# Fitting a nanobody to a Roseovarius universal stress protein

A glutamate carries its negative charge on a loop of the target, just beyond a helix rich in alanine and valine. The target is a universal stress protein family member from Roseovarius, and the binder is a nanobody (VHH) with three variable loops, CDR1 to CDR3.

Target sequence: MFTHIMVPYNMADREKCAKSIKVAGDLARRHDARMTLVSVAGGINGMVSHSVDEMERLLSAYAAQVGVAERVEVDSRFYDVPDPSVEVDRVLIKAIGDTGADLVVMASHHPGWVEYLVNSHGGRVASHAQVSVFVVRD

Starting nanobody: QVQLQESGGGLVQAGGSLRLSCAASGTISILRVAGWYRQAPGKERELVAGIGRSGSTFYADSVKSRFTISRDNAKNTVYLQMNSLKPEDTAVYYCAATAKGRRFAFYWGQGTQVTVSS

Co-folded model of the target and the binder:
């Protein structure tokens, strides 16, 4: 069914992504799919105690940890952009193309995000990228 | 079918070193995502170290700086170098790795005993 799952991951807020990563891992095992963790960071808005190279290394190490813990193949992609809050849709669409993902599993940070799915970032991504989107509400 | 076989376990004095090997047989690069787990008597199995598809590594806090995981893709083999061993490292060590194929997710070895005497 699915072959490649993309998981947007916020390195500054790991706890809010934990559930979506477990859901993606479960789906990946059921479908014999691989996973890619995708993080987006920017200079001004990032809580960055590390260089871009160090952020890539940290994300890659976390992908290895998730891969063994969830018993699936996991890799990572890191996108450094000037303002991630403005560019998130563009970056997600680009990442889907770059990874070849056919499913996106993403967290919702707001209780009302599910009600905006059709007219929100998730709905727009699914409509234009020909990809399924699974929104995990905390 | 894919089989994983661990070797290199045994009895060693505290402060000593051991190198565990996990060799895979079968087709395809099974050891792209691989890890070592351990299970001490009366305890749950815990993840000790892992290596991802890109070669990035992860270590449990209890073994950081003492253990090193590595992979030889040409031989389909994963290694765990264990230095400065402590009695609390005593456990059965299990290799686990992904199988690249639509029907397989993860394979386990049968385990190898590591005993560290004080």
């Amino acid at each position: 069914m699915f072959t490649h799952i993309m998981v947007p991951y916020n390195m500054a807020d790991r706890e809010k992504c934990a559930k979506s990563i477990k859901v993606a891992g479960d789906l990946a095992r059921r479908h014999d799919a691989r996973m890619t963790l995708v993080s987006v960071a920017g200079g001004i808005n990032g809580m960055v105690s590390h260089s871009v190279d160090e952020m890539e290394r940290l994300l890659s190490a976390y992908a290895a940890q998730v891969g063994v813990a969830e018993r699936v193949e996991v890799d990572s992609r890191f996108y450094d952009v000037p303002d991630p809050s403005v560019e998130v849709d563009r970056v997600l669409i680009k990442a889907i193309g770059d990874t070849g993902a056919d499913l996106v599993v993403m967290a919702s940070h707001h209780p009302g995000w599910v009600e905006y799915l059709v007219n929100s970032h998730g709905g727009r991504v699914a409509s234009h990228a020909q990809v399924s989107v699974f929104v995990v509400r905390d | 079918q894919v089989q994983l076989q661990e070797s290199g376990g045994g009895l060693v004095q505290a402060g000593g070193s051991l190198r565990l090997s996990c060799a895979a047989s079968g087709t395809i690069s099974i050891l792209r995502v691989a890890g070592w787990y351990r299970q001490a008597p009366g305890k749950e199995r815990e993840l000790v170290a892992g290596i991802g598809r890109s070669g990035s590594t992860f270590y449990a806090d209890s073994v950081k700086s003492r253990f090193t995981i590595s992979r030889d893709n040409a031989k389909n083999t994963v290694y765990l170098q264990m230095n400065s061993l402590k009695p609390e490292d005593t456990a059965v060590y299990y290799c686990a790795a992904t199988a690249k194929g639509r029907r397989f997710a993860f394979y386990w070895g049968q385990g190898t005993q590591v005993t560290v005497s004080s």

All structures here come from a model, and each effect on binding is predicted from those structures rather than measured. Numbering runs sequentially along each chain, without an antibody scheme. Every swap is in the binder, and each design is compared with the parent, the best design up to that point.

## The CDR1 and CDR2 surface

What happens when two CDR2 glycines gain side chains through p.Gly50Thr and p.Gly52Leu?

Predicted affinity falls. Neither the starting nanobody nor this design can be placed reliably on the target, so contacts cannot explain the loss. Both swaps add bulk and restrict the backbone, and either could be responsible. The starting sequence stays as the parent.

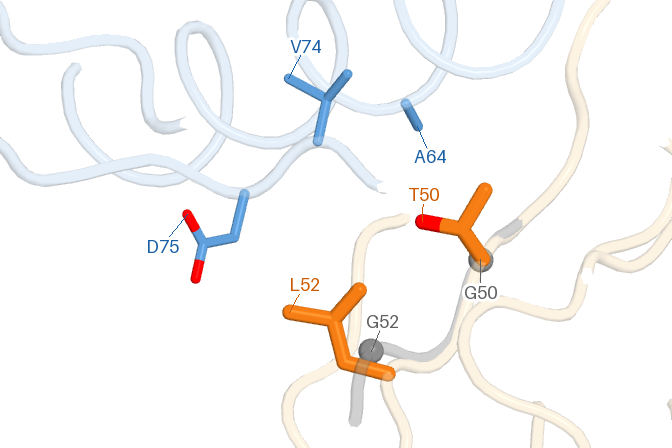
The swaps p.Gly50Thr and p.Gly52Leu near target Ala64, Val74 and Asp75, with the old binder laid onto the new pose, old side chains in gray, new ones in orange and target residues in blue. Dashes in these pictures mark polar contacts in a single prediction; some don't hold up in repeat predictions, and the text doesn't count them.

How does p.Arg32Tyr in CDR1 fare alongside p.Ala105Ser in CDR3?

The pair is predicted to weaken binding and is dropped. One swap trades a positive charge for an aromatic ring, while the other adds a hydroxyl. With no dependable arrangement before or after, the cause remains open.

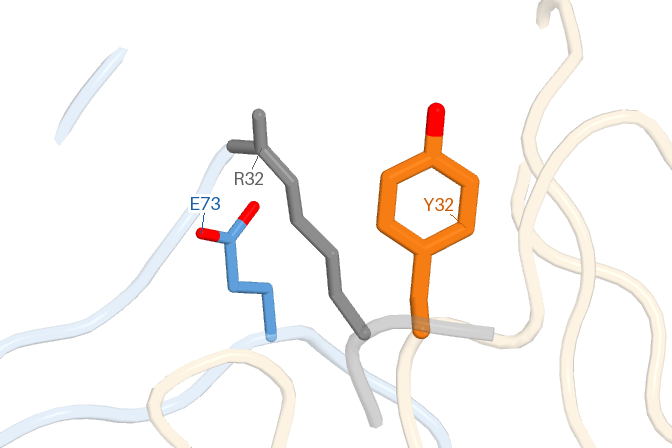
The p.Arg32Tyr swap with target Glu73.

What does a single added hydroxyl do, through p.Phe58Tyr in CDR2?

This design is predicted to bind more weakly. Its position on the target is as uncertain as the parent's, so no particular contact accounts for the result. Phe58 stays.

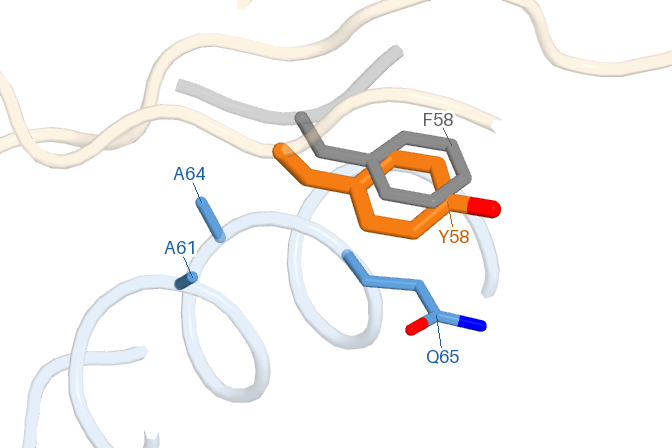
The p.Phe58Tyr swap beside target Ala61, Ala64 and Gln65.

Suppose CDR1 takes a proline, with p.Val33Pro. Which way does the prediction move?

Predicted affinity falls, and the parent keeps Val33. Proline constrains the backbone and removes an amide hydrogen, which might disturb the loop, but neither version has a trustworthy placement against which to check that idea.

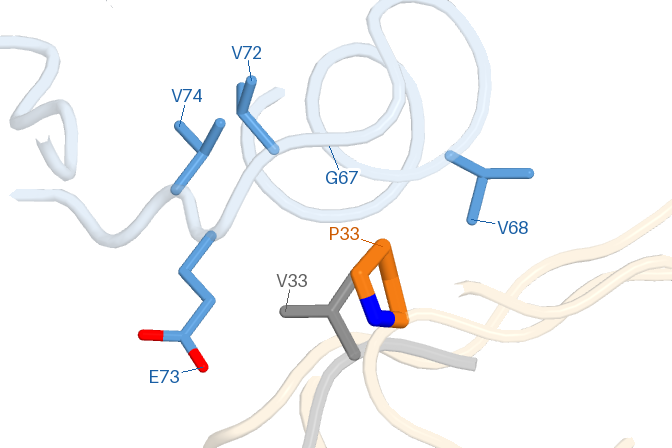
The p.Val33Pro swap with target Gly67, Val68, Val72, Glu73 and Val74.

## CDR3 and the aromatic side chains

What follows from p.Thr98Leu at the base of CDR3?

The swap is predicted to strengthen binding. Where the parent has no settled position, this design has a credible one, with binder Leu98 resting against target Val72 and Glu73. Leucine is longer and less polar than threonine, so it plausibly covers the valine and the hydrocarbon part of the glutamate better. This design becomes the parent.

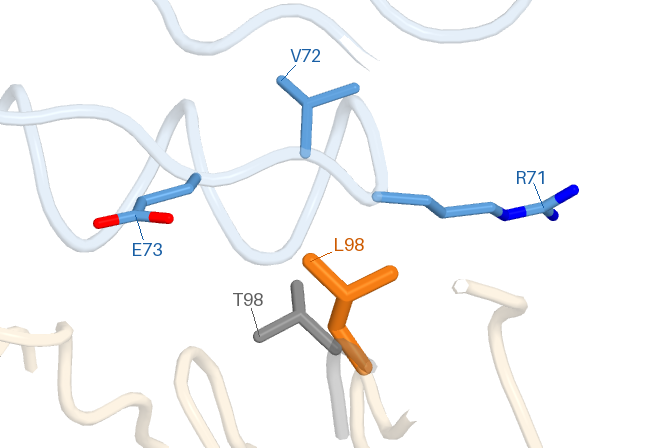
The p.Thr98Leu swap beside target Arg71, Val72 and Glu73.

What if two CDR3 rings become aliphatic, through p.Phe104Val and p.Phe106Leu?

Predicted affinity falls sharply. In the parent, binder Phe106 lies against target Arg71, while Phe104 only grazes target Asp32. After the swaps, the nanobody has no reliable placement. An aromatic face suits arginine's long chain and flat charged tip, making the loss of Phe106 a reasonable suspect, although the design does not separate the two changes. Neither is kept.

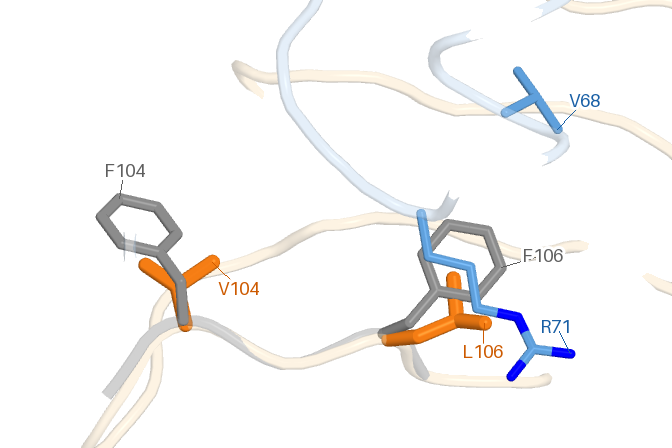
The swaps p.Phe104Val and p.Phe106Leu near target Val68 and Arg71, with the variant laid onto the parent's pose.

How does the parent respond to p.Phe58Ala in CDR2 with p.Phe104Lys in CDR3?

The design is predicted to bind far more weakly and is set aside. Binder Phe58 covers Ala64 and Gln65 on the target helix, and alanine offers much less surface for that job. Lysine might have been expected to suit target Asp32, but the modelled complex becomes too uncertain to show any such pairing. Lost helix packing is a plausible cause, though Lys104 may share the blame.

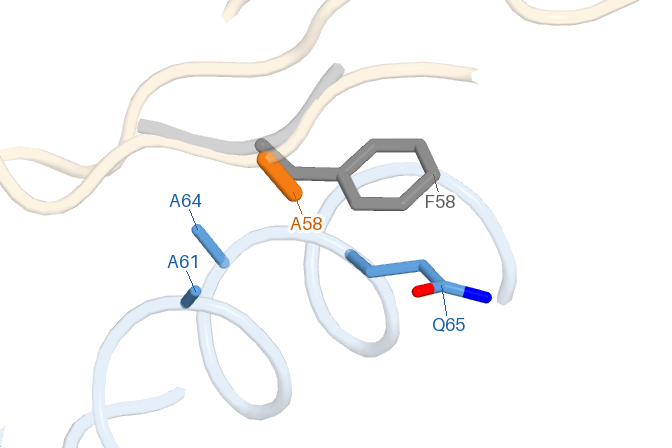
The p.Phe58Ala swap with target Ala61, Ala64 and Gln65.

What comes of pairing p.Arg53Lys in CDR2 with p.Phe106Val in CDR3?

Together they are predicted to weaken binding greatly. Binder Arg53 leans on target Glu73 and forms a salt bridge with it, despite the nearby positive charge of target Arg34. Lysine keeps the charge but has less reach and fewer hydrogen-bond donors, while Val106 lacks the ring that meets target Arg71. Either change could explain why the design loses its defined position. The parent stands.

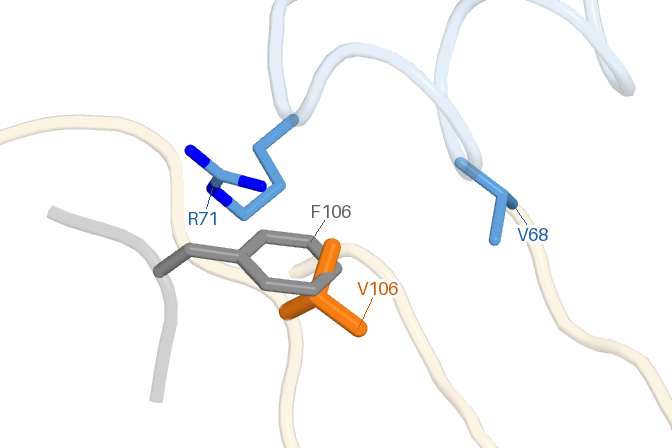
The p.Phe106Val swap with target Val68 and Arg71.

## Along the target helix

What is the effect of a carboxylate in CDR2, introduced by p.Gly50Asp?

Predicted affinity falls steeply. Binder Gly50 lightly brushes target Ala64 and Val68, and with aspartate no convincing complex remains. The likely difficulty is a charged side chain pushed into a tight, nonpolar space with nothing to replace its surrounding water. The earlier loss involving Thr50 is compatible with limited room here. Glycine is retained.

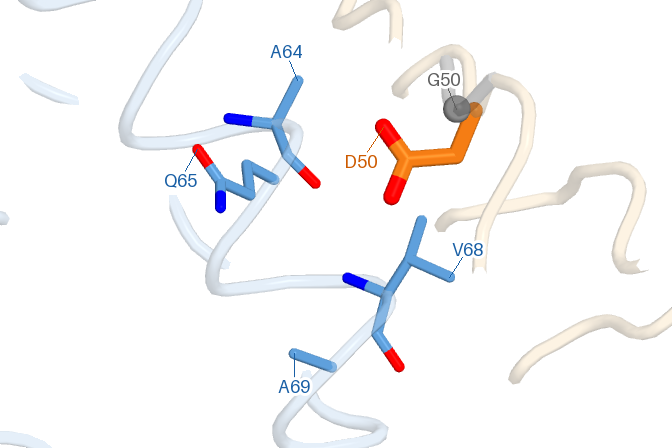
The p.Gly50Asp variant laid onto the parent's pose, near target Ala64, Gln65, Val68 and Ala69.

How do opposite charges fare, with p.Gly35Glu in CDR1 and p.Gly52Lys in CDR2?

Much weaker binding is predicted, and both swaps are discarded. In the parent, binder Gly35 just reaches target Val68, and Gly52 just reaches target Ala64. The new design cannot be positioned with confidence. A faint glycine contact may mark a close approach of the helix, with little space for a long, charged side chain.

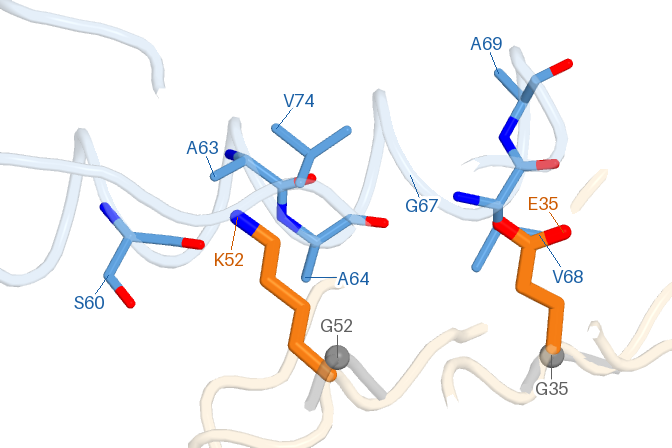
The swaps p.Gly35Glu and p.Gly52Lys laid onto the parent's pose, with target residues including Ser60, Ala64, Gly67 and Val68.

What does p.Phe58Tyr do in the present parent?

This time predicted affinity rises. Tyr58 sits against target Ala64 and Gln65 just as phenylalanine does, so the contacts alone do not explain the gain. The two parents that receive this swap differ only at position 98, which suggests that tyrosine's value depends on Leu98 helping to seat the nanobody. Tyr58 is carried forward.

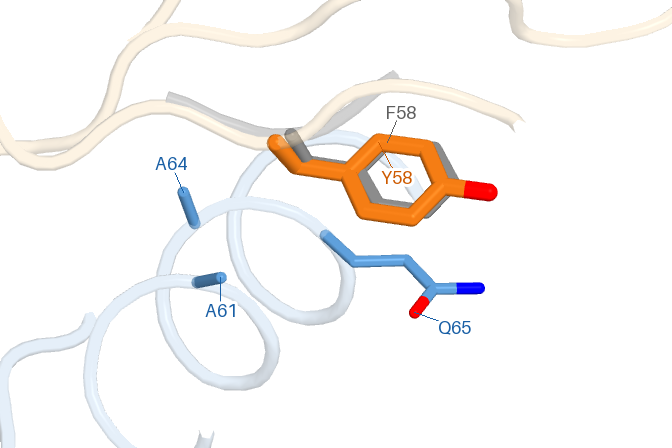
The p.Phe58Tyr swap next to target Ala61, Ala64 and Gln65.

What results from p.Ser56Ala in CDR2 together with p.Gly101Gln in CDR3?

The design is predicted to bind more tightly, and both swaps pass into the parent. Binder residue 56 rests on target Ser60 before and after, while residue 101 makes no lasting target contact in either form. Alanine may pack without the cost of burying a hydroxyl, or glutamine may limit the flexibility of CDR3. Neither can be credited alone.

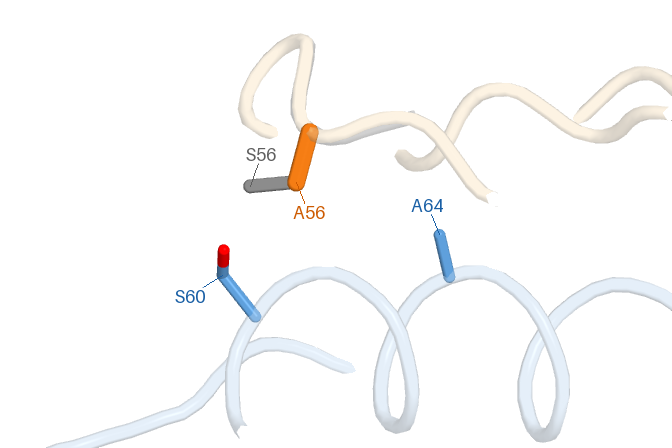
The p.Ser56Ala swap with target Ser60 and Ala64.

And if that CDR2 side chain grows, through p.Ala56Val?

Predicted affinity falls a long way. Ala56 fits against target Ser60, whereas the valine design has no dependable placement. Since serine and alanine are both accommodated, valine's branched shape probably crowds the helix or strains the loop. Ala56 stays.

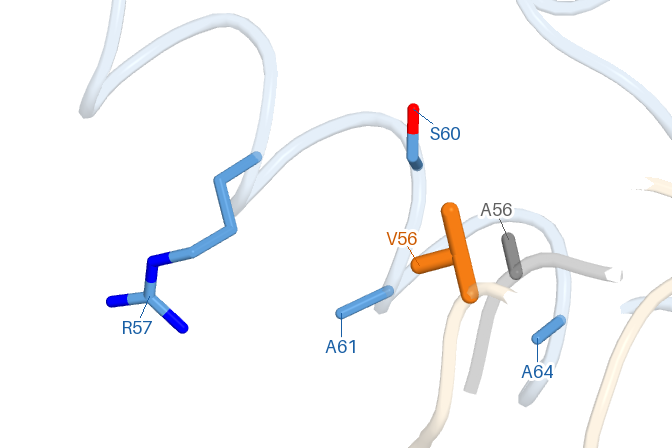
The p.Ala56Val swap beside target Arg57, Ser60, Ala61 and Ala64.

## The rim and the charged patch

Does moving a side-chain branch in CDR1, with p.Leu31Ile, alter the prediction?

Predicted affinity is essentially unchanged. Neither residue keeps in touch with the target, and their similar size and chemistry presumably leave the loop much as it is. The parent retains Leu31.

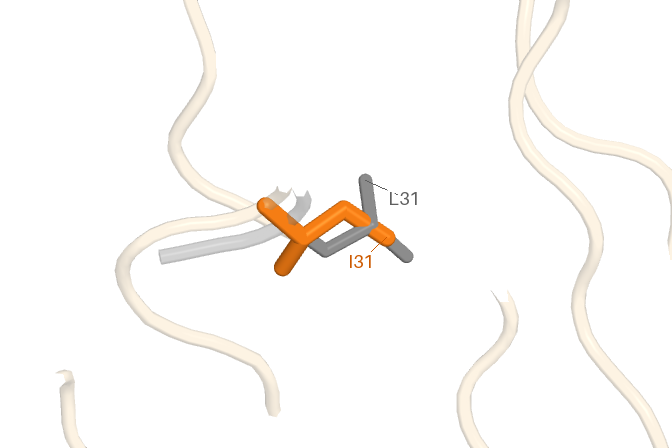
The p.Leu31Ile swap, with no target residue close enough to be drawn.

What happens when p.Gly35Tyr in CDR1 accompanies p.Arg53Lys in CDR2?

The combination is predicted to weaken binding severely and is not kept. In this parent, binder Arg53 forms salt bridges with target Glu73 and Asp75, and Gly35 skims target Val68. The swaps leave the complex ill-defined. Tyrosine may crowd the helix, and lysine may serve the acidic residues less well. Both designs containing Lys53 fare poorly, but each carries another suspect swap, so lysine's own cost is unknown.

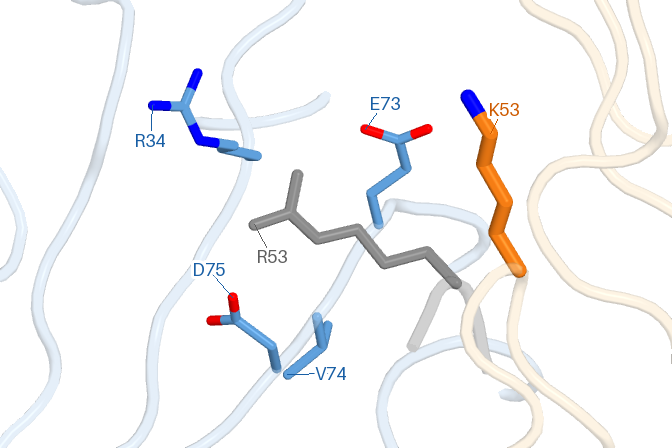
The p.Arg53Lys swap laid onto the parent's pose, with target Arg34, Glu73, Val74 and Asp75.

How does the parent respond to p.Ala99Ile and p.Phe104Ser, both in CDR3?

Predicted affinity rises, and both swaps are kept. Phe104 makes only glancing contact with target Asp32 and Glu73, whereas Ser104 hydrogen-bonds to Asp32, with backbone as well as side-chain bonding. Elsewhere, binder Arg32 gains a salt bridge to target Asp32, and binder Arg53 is no longer close to the like charge of target Arg34.

A small hydroxyl-bearing residue suits a carboxylate and may let the neighboring charges settle more favorably. Residue 99 has no persistent target contact before or after, but isoleucine could shape the loop, so the gain belongs to the pair.

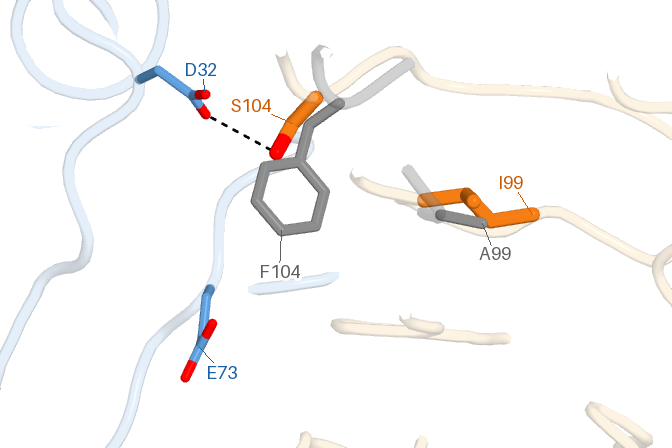
The swaps p.Ala99Ile and p.Phe104Ser with target Asp32 and Glu73.

## The whole interface

That design is the best overall, carrying p.Ser56Ala, p.Phe58Tyr, p.Thr98Leu, p.Ala99Ile, p.Gly101Gln and p.Phe104Ser. It is predicted to bind far more tightly than the starting nanobody, and its interface is modelled with confidence.

Final nanobody: QVQLQESGGGLVQAGGSLRLSCAASGTISILRVAGWYRQAPGKERELVAGIGRSGATYYADSVKSRFTISRDNAKNTVYLQMNSLKPEDTAVYYCAALIKQRRSAFYWGQGTQVTVSS

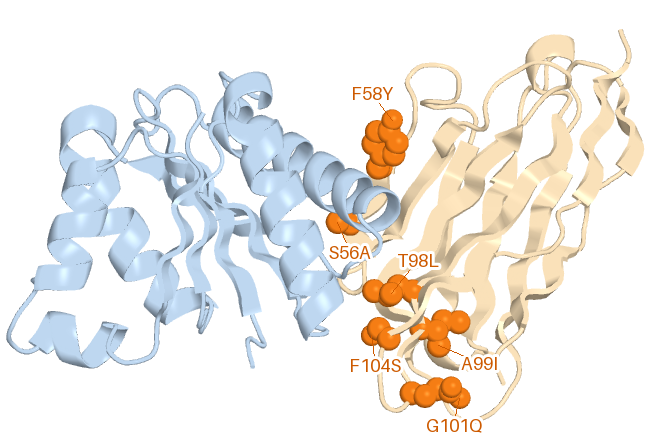
The whole final complex, with the target in pale blue, the binder in pale orange and side chains that differ from the start as orange spheres.

The predictions favor a binder that covers the target helix and the following loop with nonpolar surface. Leu98 meets target Arg71 and Val72 in the final complex, Phe106 lays a ring against Arg71, and Tyr58 covers target Ala64 and Gln65. Binder Val33 and the framework residues Tyr37 and Leu47 gather around target Val68.

At the acidic patch, they favor positive charges and hydrogen-bond donors. Binder Arg32 and Arg53 pair with target Glu73, while Arg32, Lys100 and the small, polar Ser104 engage target Asp32.

Where the helix comes close, they favor small residues, with alanine at binder position 56 and glycine at 35, 50 and 52. Asp50 and Val56 are the clearest choices to avoid. Paired swaps also argue, less directly, against enlarging Gly35 or Gly52, replacing Arg53, or removing the rings at 58 and 106.